# A minibinder against a bacterial fimbrial biogenesis chaperone

The binder covers a strand of alternating polar and hydrophobic residues on this chaperone, along with a nearby turn flanked by arginine and leucine. All structures here are computed, and the verdicts on binding come from those models rather than from measurement.

Target: LTCENHGETPERFQVTVLDWSQDPSGQDVTGPAKAVIAAPSIVEIPPGSRRAVRLVRTQGVGTPGYYRVLLRQLPQPSTAGQVQLLIHQNLPVGFEDAKAGPPVLTARFTADGLLLTNTGSTAARLTAVGPQGMPAWREGALGWVLPGQSKLVELKPGLKASTLSITANGSPATVPAD

Starting binder, 72 residues: MEIEKKVVKLPGNEELTIRIFREPDGTFDGYVRLQSDDFENSADILNQPSLEELLKNVEKAIEILKKLAKRL

Here is the predicted structure of the unmutated complex.
Amino acid sequence: LTCENHGETPERFQVTVLDWSQDPSGQDVTGPAKAVIAAPSIVEIPPGSRRAVRLVRTQGVGTPGYYRVLLRQLPQPSTAGQVQLLIHQNLPVGFEDAKAGPPVLTARFTADGLLLTNTGSTAARLTAVGPQGMPAWREGALGWVLPGQSKLVELKPGLKASTLSITANGSPATVPAD
Amino acid sequence: MEIEKKVVKLPGNEELTIRIFREPDGTFDGYVRLQSDDFENSADILNQPSLEELLKNVEKAIEILKKLAKRL
């Protein structure tokens, strides 16, 4: 993980790692990470510079794992009482096998939308879902489907199709729907 | 004390939240959040001497958060 400061003043960030999973209803779940730490956990980045933060596995080295990294900008001590703009980020991070194949998605309609399940071994970043051969119902940052897990993509009531087009990791795929 | 909250839906499945506060000492604070199903980024805008300066920095924060979102 490389952090870059495009500003004109030094920036300090607190780095926190969260475990990341998805429950059977397709909701993201996070909690304090048990097997990964950030080194360093506080980083100072001079103007126009970049710094590396290493995510160090303390358990399960070499197995796939998915995390959220929180970067919270800290105020500089010398700016007490001054105008301050502090930026915070929540970033996805994954440790994946370089030889793992692509995600494999299955789809089921629910009362709340489209439940996508990933039976592959790599994560799927979703950017479009919709009926095959028709304009997408939703586009943009639609979230991730982690390996072996499910993500709910909310849809307006009544939307259905027997065959879907789903864009994952920049590649459209045809997915039959239940 | 919160004096304004706005929620704006944006293209690309993004939502922008803006909150503005006036403190007892007459200064202003702001909070801006840009989120989607993929990410959640935010900014705290502290100790602004006026509403005008706060709004100027709210616009700056929005630009920064949008730029960060494109890197994902």

The binder's fourth strand, Glu40 to Leu46, pairs through backbone hydrogen bonds with target Gln84 to Asn90, and its helix lies against that strand's side chains. Binder loops around Asn13 and Asp37 meet target Arg138 to Leu142. Each variant is made from the current lead, initially the starting binder, and compared with it.

## Variant 1

Q: Does S36T/K60R give this binder better affinity for the target than the current lead has?

A: Yes, better predicted affinity, and this becomes the lead. Loop residue Thr36 still touches target Ala141, and helix residue Arg60 still touches target Leu85. Binder Leu65 and Leu72 newly reach target Ile87 and Leu91, while binder Asp38 trades a hydrogen bond to target Trp144 for one to the Gly143 backbone. Binder Phe39 loses contact with Ala141, and Asn41 its bond to the target Asn90 backbone. The added hydrophobic contact may help, but neither mutation can be credited alone.

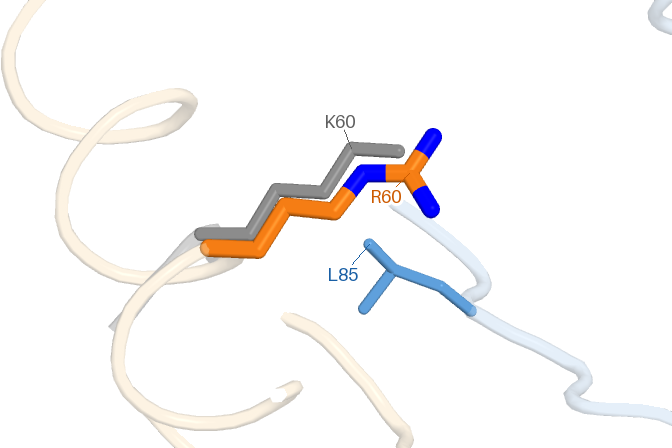
K60R beside target Leu85, with the old side chain gray, the new one orange and target residues blue. These views use one predicted model apiece and draw its polar contacts as dashes; a bond that most other predictions lack is treated as absent in the text.

## Variant 2

Q: Does N13D/A43K compromise binding?

A: Yes, predicted binding is severely compromised. Binder Asn13 hydrogen-bonds to target Arg138 and the Ala141 backbone. Asp13 makes a salt bridge with Arg138 but loses Gly140 and Ala141, and binder Gly12 also loses its backbone bond to Ala141. Aspartate lacks the amide's hydrogen-bond donor, which may matter here. On the strand, Lys43 presses against target Leu85, Leu86 and Ile87, which alanine only grazes, bringing a charge into hydrophobic surroundings. Either change could be responsible.

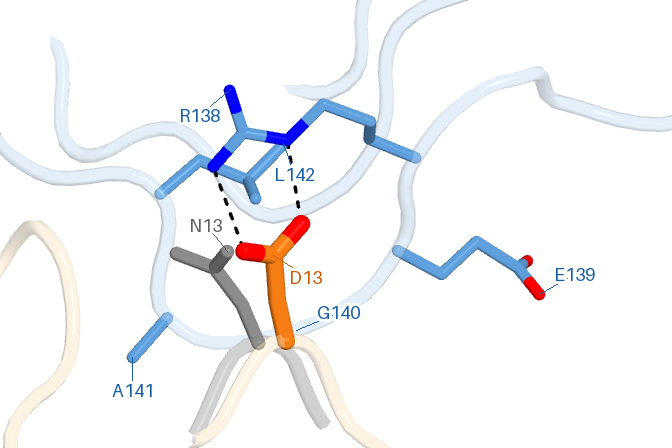
N13D beside target Arg138, Gly140, Ala141 and Leu142.

## Variant 3

Q: What is the binding consequence of D37I/S42Y?

A: Greatly reduced binding in the model. Binder Asp37 supplies a salt bridge to target Arg138, a backbone bond to Ala141 and contact with Leu142. Ile37 loses these and merely brushes target Gly143. Binder Gly12 and Asn13 also lose their bonds to Ala141 and Arg138, respectively. Tyr42 keeps the strand's backbone bond to target His88 and adds contact there. The disrupted loop network is the likelier cause, though the mutations are not separated.

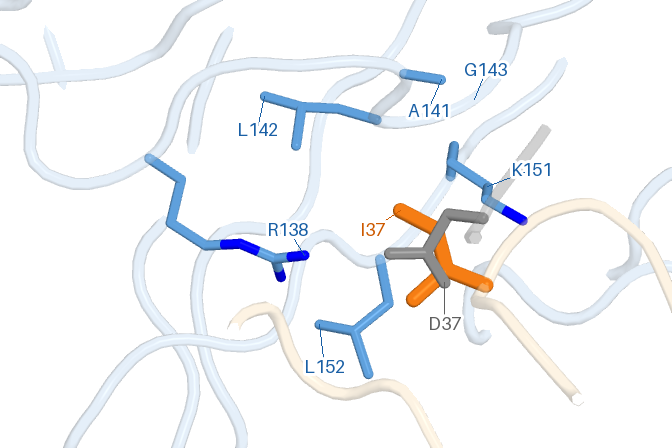
D37I near target Arg138, Ala141, Leu142 and Gly143.

## Variant 4

Q: What happens to binding in the R60W/L68I variant?

A: It is predicted to go down. On the helix, Trp60 touches target Leu85 as arginine does, and Ile68 touches target Gln89 as leucine does. Binder Asn41 even regains its bond to the target Asn90 backbone, so the contacts do not explain the loss. Tryptophan's bulk or isoleucine's weaker preference for helices might contribute.

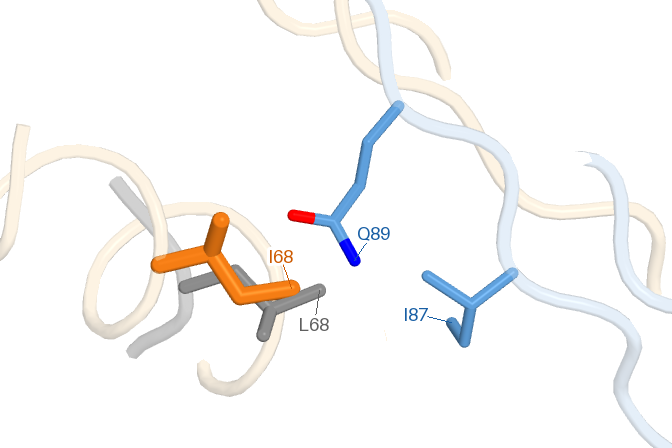
L68I beside target Ile87 and Gln89.

## Variant 5

Q: Would A43V/I45Y make this binder worse or better at binding the target?

A: Much worse, by prediction. Both positions lie on the pairing strand. Val43 makes firmer contact with target Leu85 than alanine does, and Tyr45 touches Leu85 in place of isoleucine, but binder Leu65 loses target Ile87. Enlarging both side chains may crowd the space and keep the helix from settling.

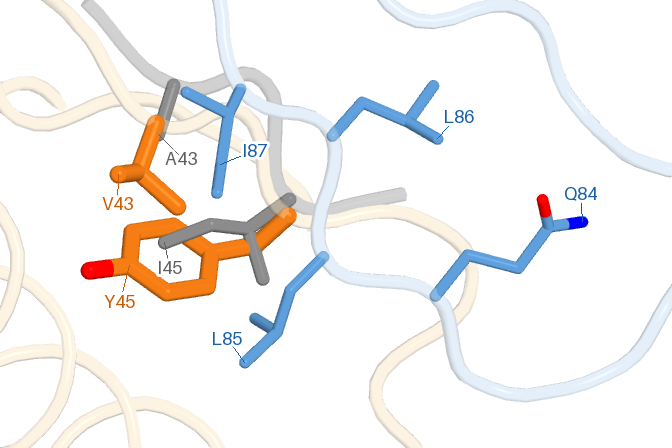
A43V/I45Y along target Gln84, Leu85, Leu86 and Ile87.

## Variant 6

Q: Does N13Q/R71S improve affinity over the current lead?

A: No, predicted affinity is poorer. Gln13 keeps the hydrogen bond to target Arg138 but loses Gly140 and Ala141, and binder Gly12's bond to Ala141 disappears, as with Asp13. Asparagine's length and amide together seem to suit this turn. However, Ser71 also gives up the helix's hydrogen bond from Arg71 to target His6, so the cost may be shared.

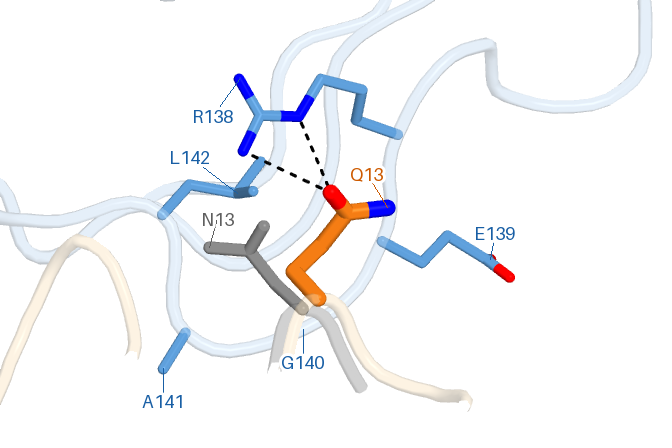
N13Q beside target Arg138, Gly140, Ala141 and Leu142.

## Variant 7

Q: Does N41V weaken binding?

A: It doesn't; it is predicted to strengthen it, and N41V joins the lead. Val41 lies against target Gln89 just as asparagine does, while binder Leu68 loses contact with Gln89. No new contact explains the gain. Valine branches close to the backbone and favors strands, so it may steady the pairing edge.

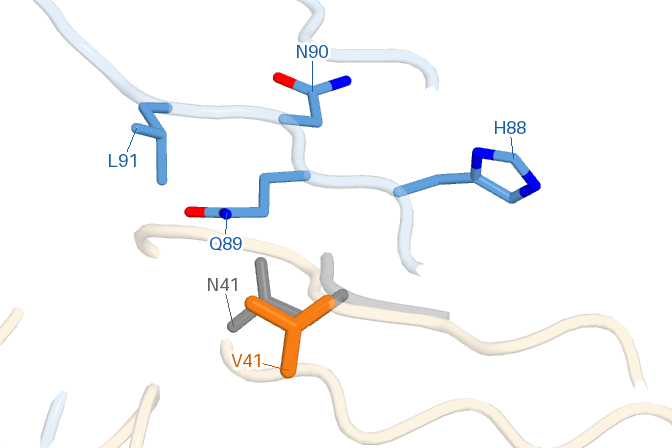
N41V beside target His88, Gln89, Asn90 and Leu91.

## Variant 8

Q: How does V41Q/I45W affect binding to the target?

A: Predicted binding is sharply reduced. Gln41 adds a hydrogen bond to target Gln89. Trp45 stays against target Leu85, which binder Ala43 now contacts too, but binder Leu46 loses its backbone bond to target Gln84. The large ring may pry open that end of the pairing, and removing valine could add to the cost. Both variants with an aromatic residue at 45 fare badly, each alongside another mutation.

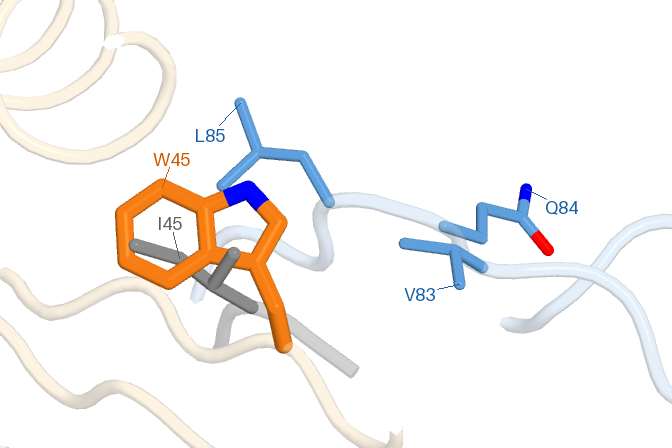
I45W near target Val83, Gln84 and Leu85.

## Variant 9

Q: What happens to binding with K67R?

A: It likely stays put in the model, and the lead is unchanged. Neither lysine nor arginine at this helix position makes lasting contact with the target, and the swap preserves the positive charge.

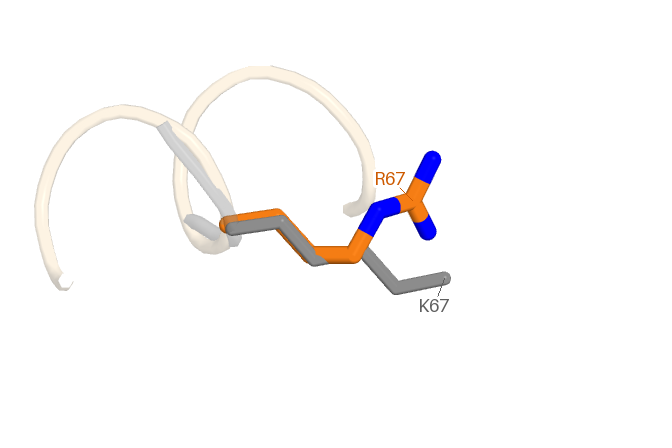
K67R, with no target residue close enough to be drawn.

## Variant 10

Q: Would E40L/L46S make the binder worse or better?

A: Neither, by prediction, so the lead stays. These strand positions bond to target Asn90 and Gln84 through the backbone, and both bonds survive, which probably explains the tolerance. Binder Leu68 regains contact with target Gln89 without evident benefit.

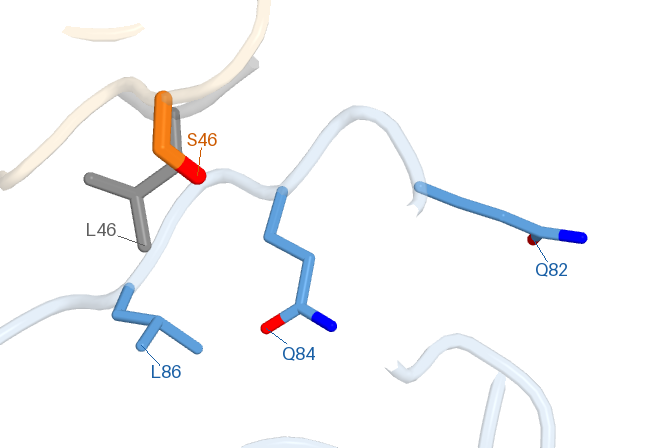
L46S near target Gln82, Gln84 and Leu86.

## Variant 11

Q: Does V41N/K67R give better affinity than the current lead?

A: No, poorer predicted affinity. Asn41 keeps valine's contact with target Gln89, binder Leu68 returns to Gln89, and Arg67 only skims target His6. Since K67R alone is neutral, losing valine is the probable cause, mirroring variant 7.

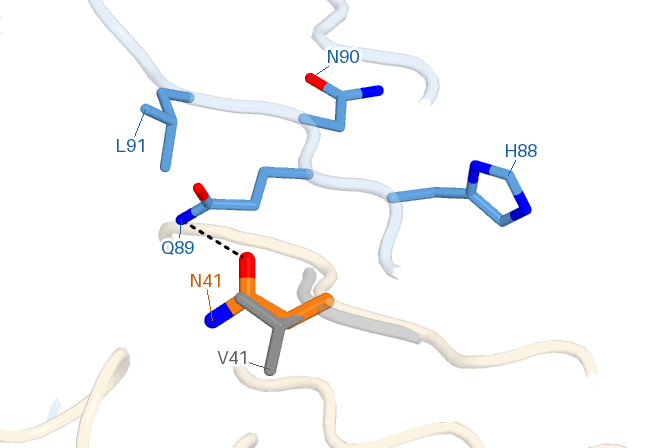
V41N beside target His88, Gln89, Asn90 and Leu91.

## Variant 12

Q: Is binding compromised by F39W/V41N?

A: No, predicted binding is intact, and the lead stays. In the loop, Trp39, like phenylalanine, only grazes target Arg68, Asn90 to Pro92, and Ala141. This time Asn41 hydrogen-bonds to target Gln89. That bond or the larger ring may offset losing valine, but the pair cannot show which.

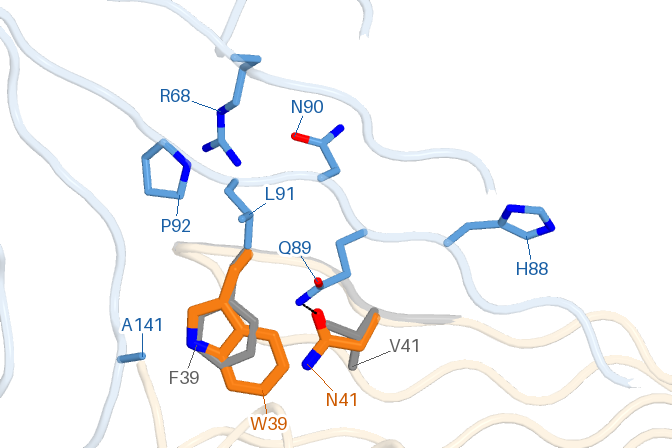
F39W/V41N near target Arg68, Gln89, Asn90, Leu91, Pro92 and Ala141.

## Variant 13

Q: What does N57Q mean for binding?

A: Essentially unaltered predicted binding, with no change of lead. Helix residue Asn57 brushes target Val83, and the longer Gln57 brushes Leu85 instead. Such marginal contacts probably contribute little.

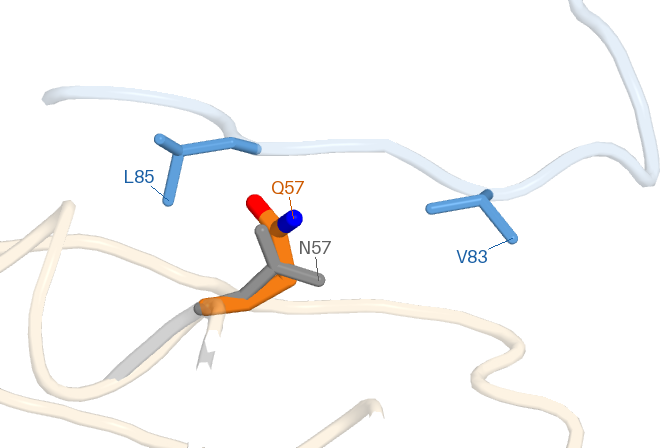
N57Q near target Val83 and Leu85.

## Variant 14

Q: Where does binding go with E40L alone?

A: It is expected to hold steady, and the lead stays. Leu40 keeps glutamate's backbone bond to target Asn90, so the charge appears dispensable. Together with variant 10, this suggests that L46S is also roughly neutral.

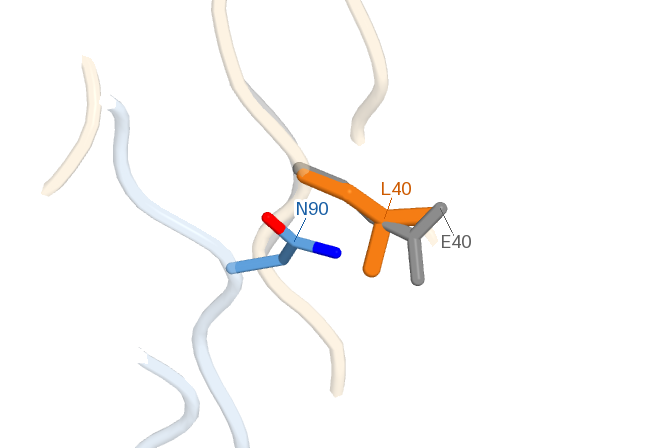
E40L beside target Asn90.

## Variant 15

Q: Would R60L help or harm binding?

A: Neither, in the prediction, and it is not kept. In the current lead, Arg60 only grazes target Leu85, as does Leu60. Binder Ile64 loses contact with target Ile87 at no clear cost. Arginine's charge therefore seems unnecessary here.

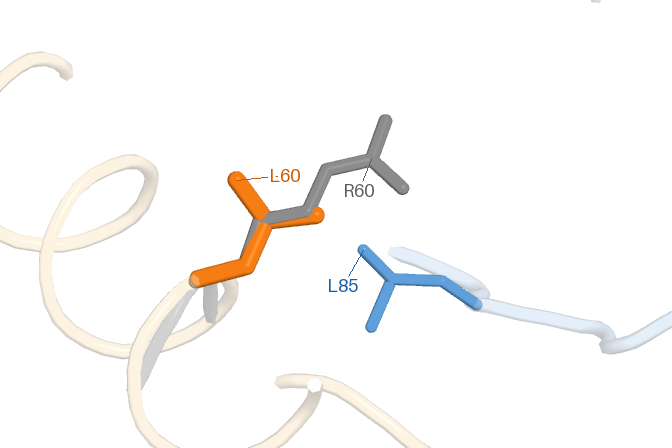
R60L near target Leu85.

## The final design

The best design is variant 7, carrying S36T/N41V/K60R. It is predicted to bind far better than the start, with a confidently modelled interface.

Final binder: MEIEKKVVKLPGNEELTIRIFREPDGTFDGYVRLQTDDFEVSADILNQPSLEELLKNVERAIEILKKLAKRL

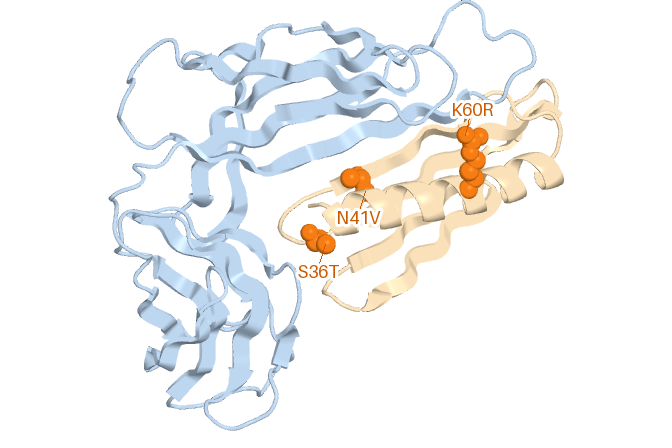
The whole final complex, with the target pale blue, the binder pale orange and side chains that differ from the start as orange spheres.

## What this target wants

The predictions favor a binder strand whose positions 40, 42, 44 and 46 pair with target Asn90, His88, Leu86 and Gln84. Side chains at 40 and 46 can vary. Between these backbone bonds, the models prefer compact hydrophobic residues: valine at 41, alanine at 43 and isoleucine at 45. Binder Ile64, Leu65 and Leu72 add hydrophobic cover for target Ile87 and Leu91.

At the target's turn, the models favor a short amide at binder position 13 and an acid at 37. Asn13 and Asp37 both engage target Arg138 and, with binder Gly12, bond to the Ala141 backbone.

The changes to avoid, all inferred from paired mutations, are replacing Asn13 or Asp37, enlarging or charging position 43, placing aromatic rings at 45, and combining R60W with L68I. The peripheral swaps N57Q, R60L and K67R bring no predicted gain.